# Nanobody design against a barrier-to-autointegration factor-like protein

Target, from Protostomia: MSRISKKCSIFLAEPMGEKSVTELSGIGPTLGERLTEAGFDKAYHVLGQFLILKKDEVLFIHWMRELCSASSKQASDCYDCLNDWCEEFL

Starting nanobody: QVQLQESGGGLVQAGGSLRLSCVASGRISDSNIFVWFRQAPGKERKFVAAIIGSITFYAESVKGRFTISRDNAKNTVHLQMNSLKPEDTAVYYCHSIDPAEGRAYWGKGTQVTVSS

Backbone model:
């Protein structure tokens, strides 16, 4: 049984490529716009930060909250999806 | 297959400057993430700087002294290191992650030695 969102399932189906940041789980149009304004318009930009933080969930959630006012759930959903992507592709 | 080759290391006096280069051979997408790490003898490899698209990040210990840049025409990433300190002595490694292909690459490293 998986409770992975449909959005996350789609994201995990292939390498990330040039996908928009809004294709990440937890990131809808509003949060995506804030991330884009901060210079994180591609999913791989957020992956980069995740890796720089050494996949530390607490630091990643804090960063998302401080950077773009993400809720804890939005940031956690994004973290989980990125972590699963890294397990599948890296 | 991508190969990464670092160059530009060497011996320099404290307060001096060095410019490291990381040349990527083979097919590279614009989505590649480039990171410089360094490893002092007997220590863990530590993050130095990263460039992701047009966004740059720096370890606190190097902010204001080091600058990472990318030359897409030459498939090269640079690390400009100014105001070098003996604490900067390490092997510097170029690391690349290609999220489009799901692959990661390491260079062999280049030695930087800063004498007092």
């Amino acid at each position: 049984m998986s409770r992975i969102s449909k959005k996350c399932s789609i994201f995990l189906a292939e390498p990330m490529g040039e996908k928009s940041v809004t294709e990440l789980s937890g990131i809808g149009p509003t949060l995506g716009e804030r991330l884009t304004e901060a210079g994180f318009d591609k999913a791989y930009h957020v992956l980069g930060q995740f890796l720089i933080l050494k996949k530390d969930e607490v630091l990643f959630i804090h960063w998302m909250r401080e950077l773009c006012s993400a809720s804890s759930k939005q940031a956690s959903d994004c973290y989980d999806c990125l972590n699963d992507w890294c397990e599948e592709f890296l | 297959q991508v190969q990464l080759q670092e160059s530009g290391g060497g011996l320099v006096q404290a307060g001096g400057s060095l410019r490291l280069s990381c040349v990527a051979s083979g097919r590279i997408s614009d989505s590649n993430i480039f990171v410089w790490f360094r490893q002092a003898p007997g220590k863990e490899r530590k993050f130095v700087a990263a460039i992701i698209g047009s966004i740059t990040f720096y370890a606190e210990s190097v902010k204001g002294r080091f600058t990472i840049s990318r030359d897409n025409a030459k498939n090269t990433v640079h690390l400009q290191m100014n105001s070098l300190k003996p604490e900067d002595t390490a092997v510097y490694y170029c690391h690349s992650i290609d999220p489009a292909e799901g692959r990661a690459y390491w260079g062999k490293g280049t030695q930087v030695t800063v004498s007092s």

The target site combines a largely hydrophobic helical surface (Y44, H45, L47, G48, Q49, L51, I52, L53, W85, F89) with loop residues P15, M16, G17, E18, F40, K54 and L90. Numbering is sequential along each chain, with no antibody scheme. All structures and outcomes are computed, and none has experimental support. Each step modifies the working design, the best so far.

## G53A

Binder G53, in CDR2, has no assignable contacts, since the starting nanobody cannot be docked reliably. We'd expect the G53A variant to bind more weakly. Its placement is also uncertain, leaving no structural explanation, and glycine stays.

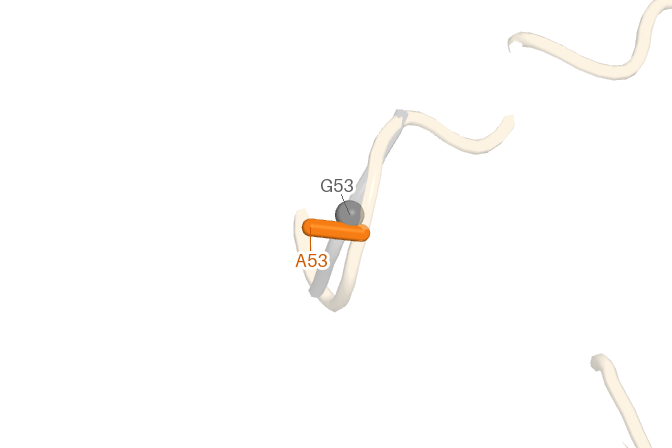
G53A, with the old binder overlaid on the new pose and no target residue near enough to draw; close-ups show old side chains in gray, new in orange and target residues in blue. The close-ups each come from a single predicted structure, whose polar contacts are dashed; some don't hold up in repeat predictions, and the text doesn't count them.

## I52F/F57N

Binder I52 and F57, both in CDR2, likewise have no known partners. For I52F/F57N, predicted binding is higher, and this becomes the working design.

A defined pose emerges. F52 lies against target H45, G48 and I52, while N57 touches target I52 and hydrogen-bonds to its backbone. The ring plausibly covers the flat space over G48, but the two changes cannot be credited separately.

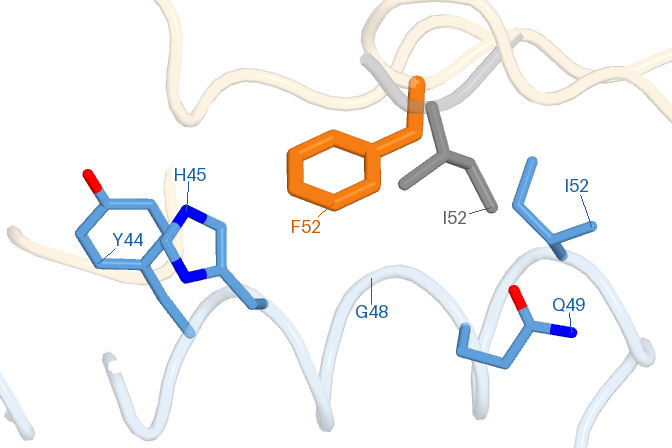
I52F, with the old binder overlaid on the new pose, beside target Y44, H45, G48, Q49 and I52.

## A104Q

Binder A104, in CDR3, grazes target L90. With A104Q, the modelled complex seems more tightly bound, and the change is kept. Glutamine also only grazes L90, so the contacts leave the gain unexplained.

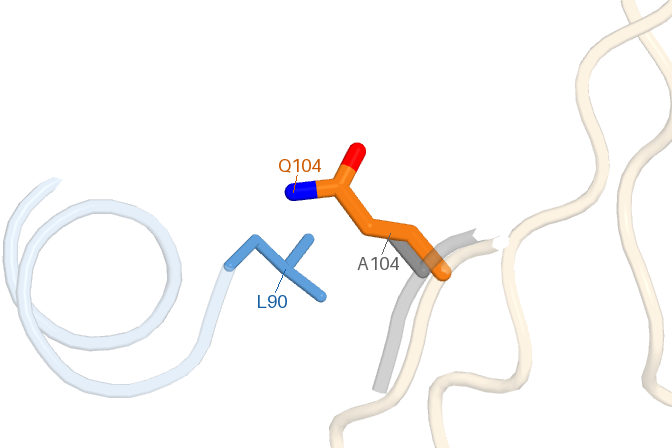
A104Q beside target L90.

## D30E/I55L

Binder D30, in CDR1, has no consistent partner, and I55, in CDR2, rests on target I52. For predicted binding, D30E/I55L is beneficial, and both changes carry forward.

E30 hydrogen-bonds to target Y44, probably thanks to its extra methylene. L55 adds target Q49 to the I52 contact. Either change could account for the gain.

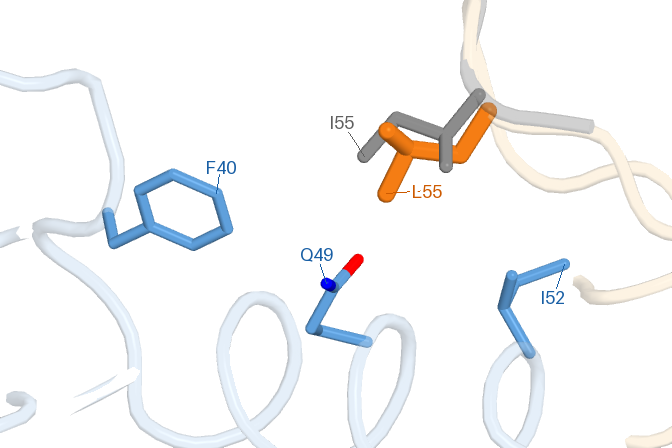
I55L beside target F40, Q49 and I52.

## F52L

Binder F52 now covers target Y44, H45, G48 and I52. We'd expect F52L to bind far more weakly than the working design, so phenylalanine stays.

Leucine holds only Y44 and H45. Binder P99 picks up target M16, but E30 loses its hydrogen bond, I33 leaves target L51, and L55 leaves target Q49. The broad ring apparently seats the surrounding interface too.

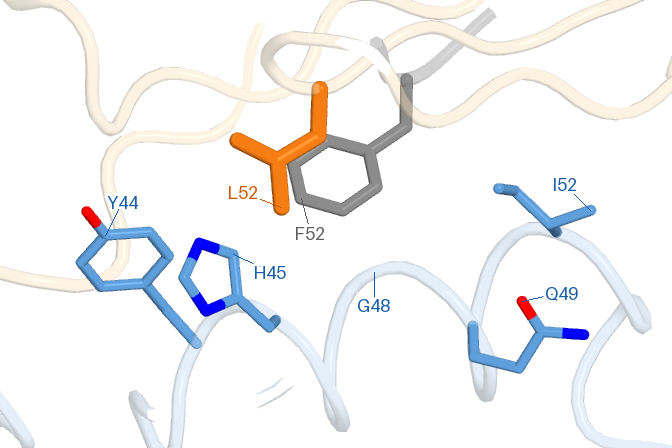
F52L beside target Y44, H45, G48, Q49 and I52.

## L55I/N57L

Binder L55 contacts target Q49 and I52, and N57 bonds to the I52 backbone. For L55I/N57L, computed binding is much lower, and the pair is dropped.

I55 shifts to target F40 and H45. L57 still touches target I52, but its side chain cannot hydrogen-bond. Contacts rearrange widely: binder framework F47 moves from target K54 to I52, and E30 loses its bond to Y44. The missing N57 bond may matter, though neither change is isolated.

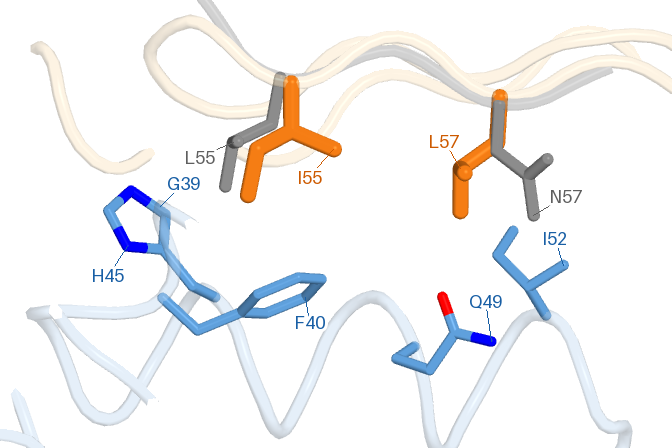
L55I/N57L, with the old binder overlaid on the new pose, beside target G39, F40, H45, Q49 and I52.

## S31G/T56V

Binder S31, in CDR1, sits against target Y44, while T56, in CDR2, skims target I52. With S31G/T56V, the predicted complex seems looser, so neither is kept.

G31 retains little contact with Y44, V56 still only skims target I52, and the E30 hydrogen bond disappears. Glycine may loosen CDR1, but valine could share the blame.

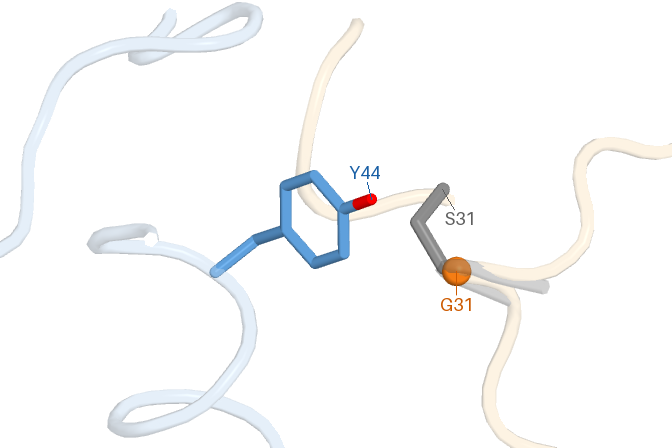
S31G beside target Y44.

## P99F

Binder P99, in CDR3, nestles against target Y44, L47 and W85. P99F is predicted to be detrimental, and proline remains.

Phenylalanine gives up W85 and reaches target G48 and L51. E30 gains a bond to target H45, while binder I33 trades target G48 for I52 and binder I97 loses L51. The ring may be too bulky here, though these mixed shifts don't settle it.

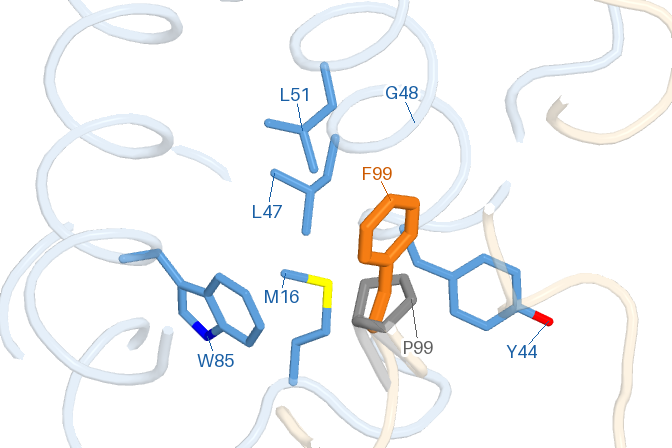
P99F beside target M16, Y44, L47, G48, L51 and W85.

## G102A

Binder G102, in CDR3, lightly brushes target P15, W85, F89 and L90. For G102A, we'd expect stronger binding, and it joins the working design.

Alanine makes firm contact with P15, W85 and F89, and binder P99 gains target M16. The methyl group likely fills a small hydrophobic gap and may steady the loop.

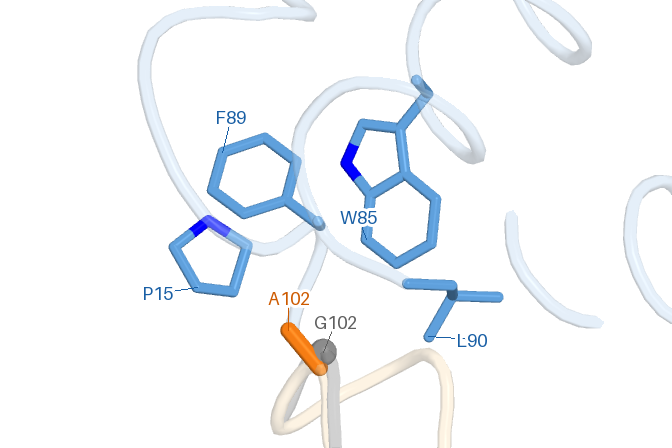
G102A beside target P15, W85, F89 and L90.

## I33F

Binder I33, in CDR1, leans on target G48 and L51. For I33F, predicted binding is lower, so isoleucine stays. The ring keeps L51 but exchanges G48 for target I52, perhaps fitting the helix less snugly than the compact side chain.

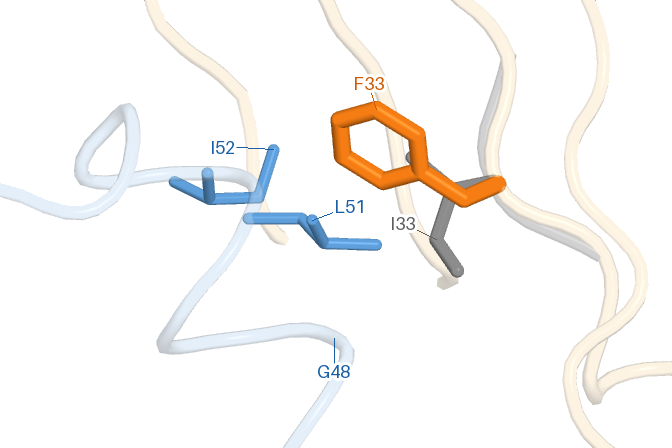
I33F beside target G48, L51 and I52.

## S29L

Binder S29, in CDR1, makes no lasting target contact. With S29L, the modelled complex seems more loosely bound, and the change is discarded.

Leucine finds no partner either. Neighboring E30 loses both its bond and its packing with target Y44, and P99 loses target M16. This suggests an indirect effect through loop shape.

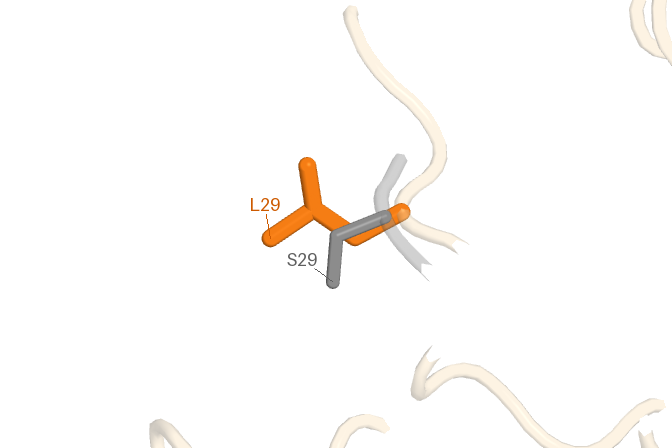
S29L, with no target residue near enough to draw.

## L55F

Binder L55 now spans target F40, Q49 and I52. L55F is detrimental to computed binding, so leucine is retained.

Phenylalanine keeps F40 and Q49 but misses target I52. E30 packing on target Y44 and P99 packing on target M16 also lapse. A rigid ring probably bridges this patch less well.

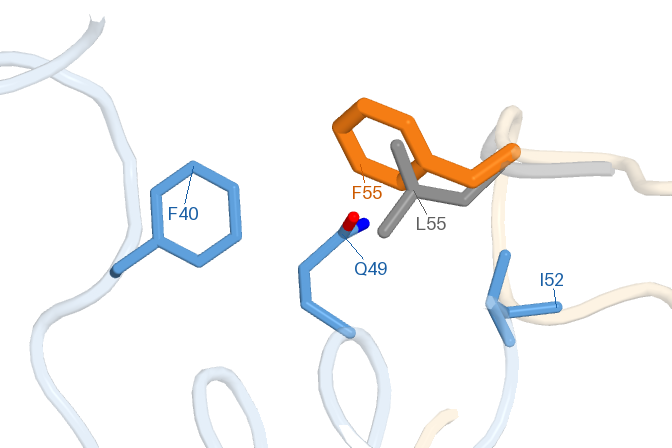
L55F beside target F40, Q49 and I52.

## P99L

Binder P99 currently touches target M16, Y44, L47 and W85. We'd expect P99L to bind more strongly, and it becomes the working design.

Leucine settles on target L47 and L51. Binder A100 picks up target Y44, and E30 bonds to target H45. Binder I33 moves to target I52, and both it and I97 release L51. Similar shifts accompany P99F, so leucine's advantage probably lies in its fit against the two target leucines.

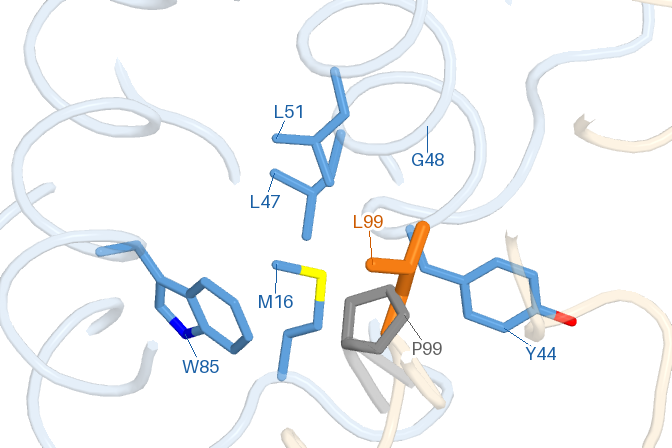
P99L beside target M16, Y44, L47, G48, L51 and W85.

## L99V

Binder L99 rests on target L47 and L51. For L99V, predicted binding is far lower, and leucine stays.

Valine contacts target Y44 and L47 but appears too short for L51. Binder I33 returns to L51 and A102 to target P15, while E30 loses its bond to target H45.

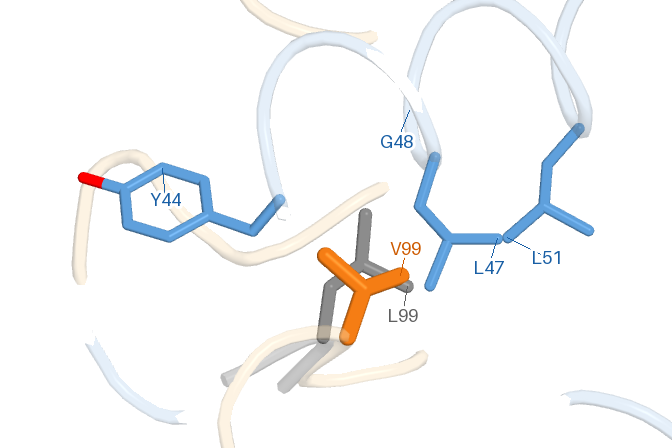
L99V beside target Y44, L47, G48 and L51.

## L99W

The same binder leucine, on target L47 and L51, becomes tryptophan. With L99W, the predicted complex seems much looser, and the change is rejected. The nanobody can no longer be placed reliably. Together with P99F, this suggests the site has little room for large rings.

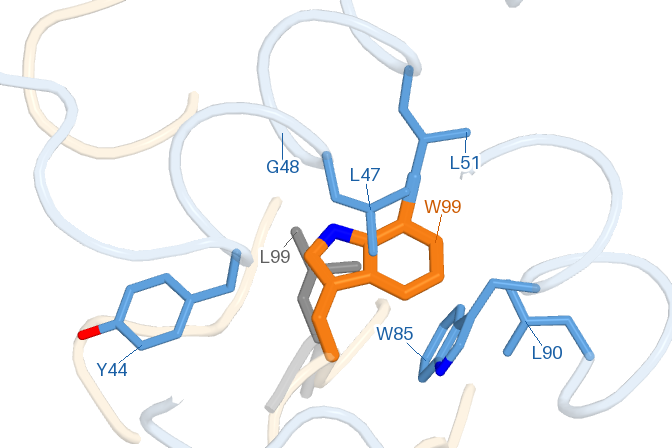
L99W beside target Y44, L47, G48, L51, W85 and L90.

## F52Y

Binder F52 lies across target Y44, H45, G48 and I52. F52Y is predicted to be detrimental, so phenylalanine remains.

Tyrosine keeps the last three contacts and replaces packing on Y44 with a hydrogen bond to its backbone. That bond may not repay the cost of stripping water from the hydroxyl.

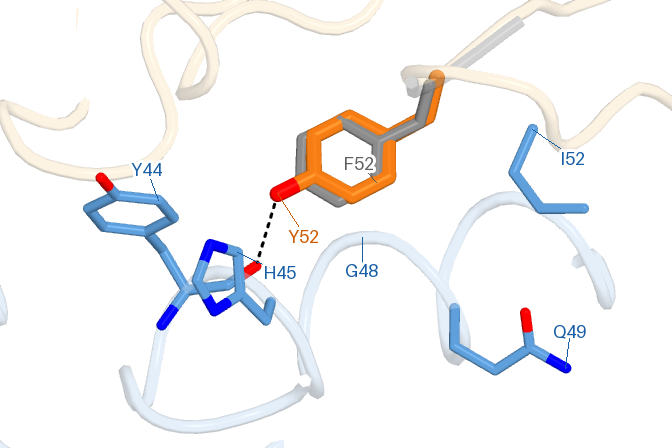
F52Y beside target Y44, H45, G48, Q49 and I52.

## What the target wants

The best design carries D30E/I52F/I55L/F57N/P99L/G102A/A104Q. It has a confidently modelled interface and far stronger predicted binding than the start.

Final nanobody: QVQLQESGGGLVQAGGSLRLSCVASGRISESNIFVWFRQAPGKERKFVAAIFGSLTNYAESVKGRFTISRDNAKNTVHLQMNSLKPEDTAVYYCHSIDLAEARQYWGKGTQVTVSS

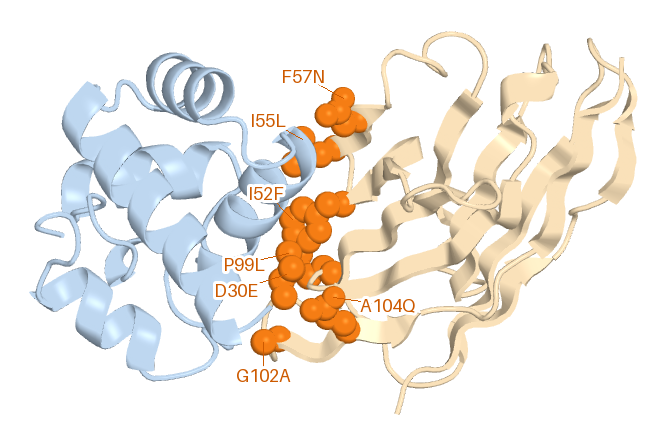
The final complex, with the target pale blue, the binder pale orange and side chains differing from the start as orange spheres.

The predictions favor closely sized hydrophobic side chains: binder F52 across target Y44, H45, G48 and I52; binder L99 on target L47 and L51; and binder A102 against target W85 and F89. Binder I33 and L55 extend this cover around target I52, while I97 and Q104 meet target L90.

Hydrogen bonds complete the modelled interface: binder E30 to target Y44 and H45, binder N57 to the target I52 backbone, and binder A100 to target G17, backbone to backbone. E30 and N57 each entered with another change, so their individual value is uncertain.

The predictions disfavor aromatic rings at binder 33, 55 and 99, valine at 99, and leucine or tyrosine at 52. They also favor keeping binder S29 and, less certainly, S31, which may hold E30 in reach of target Y44.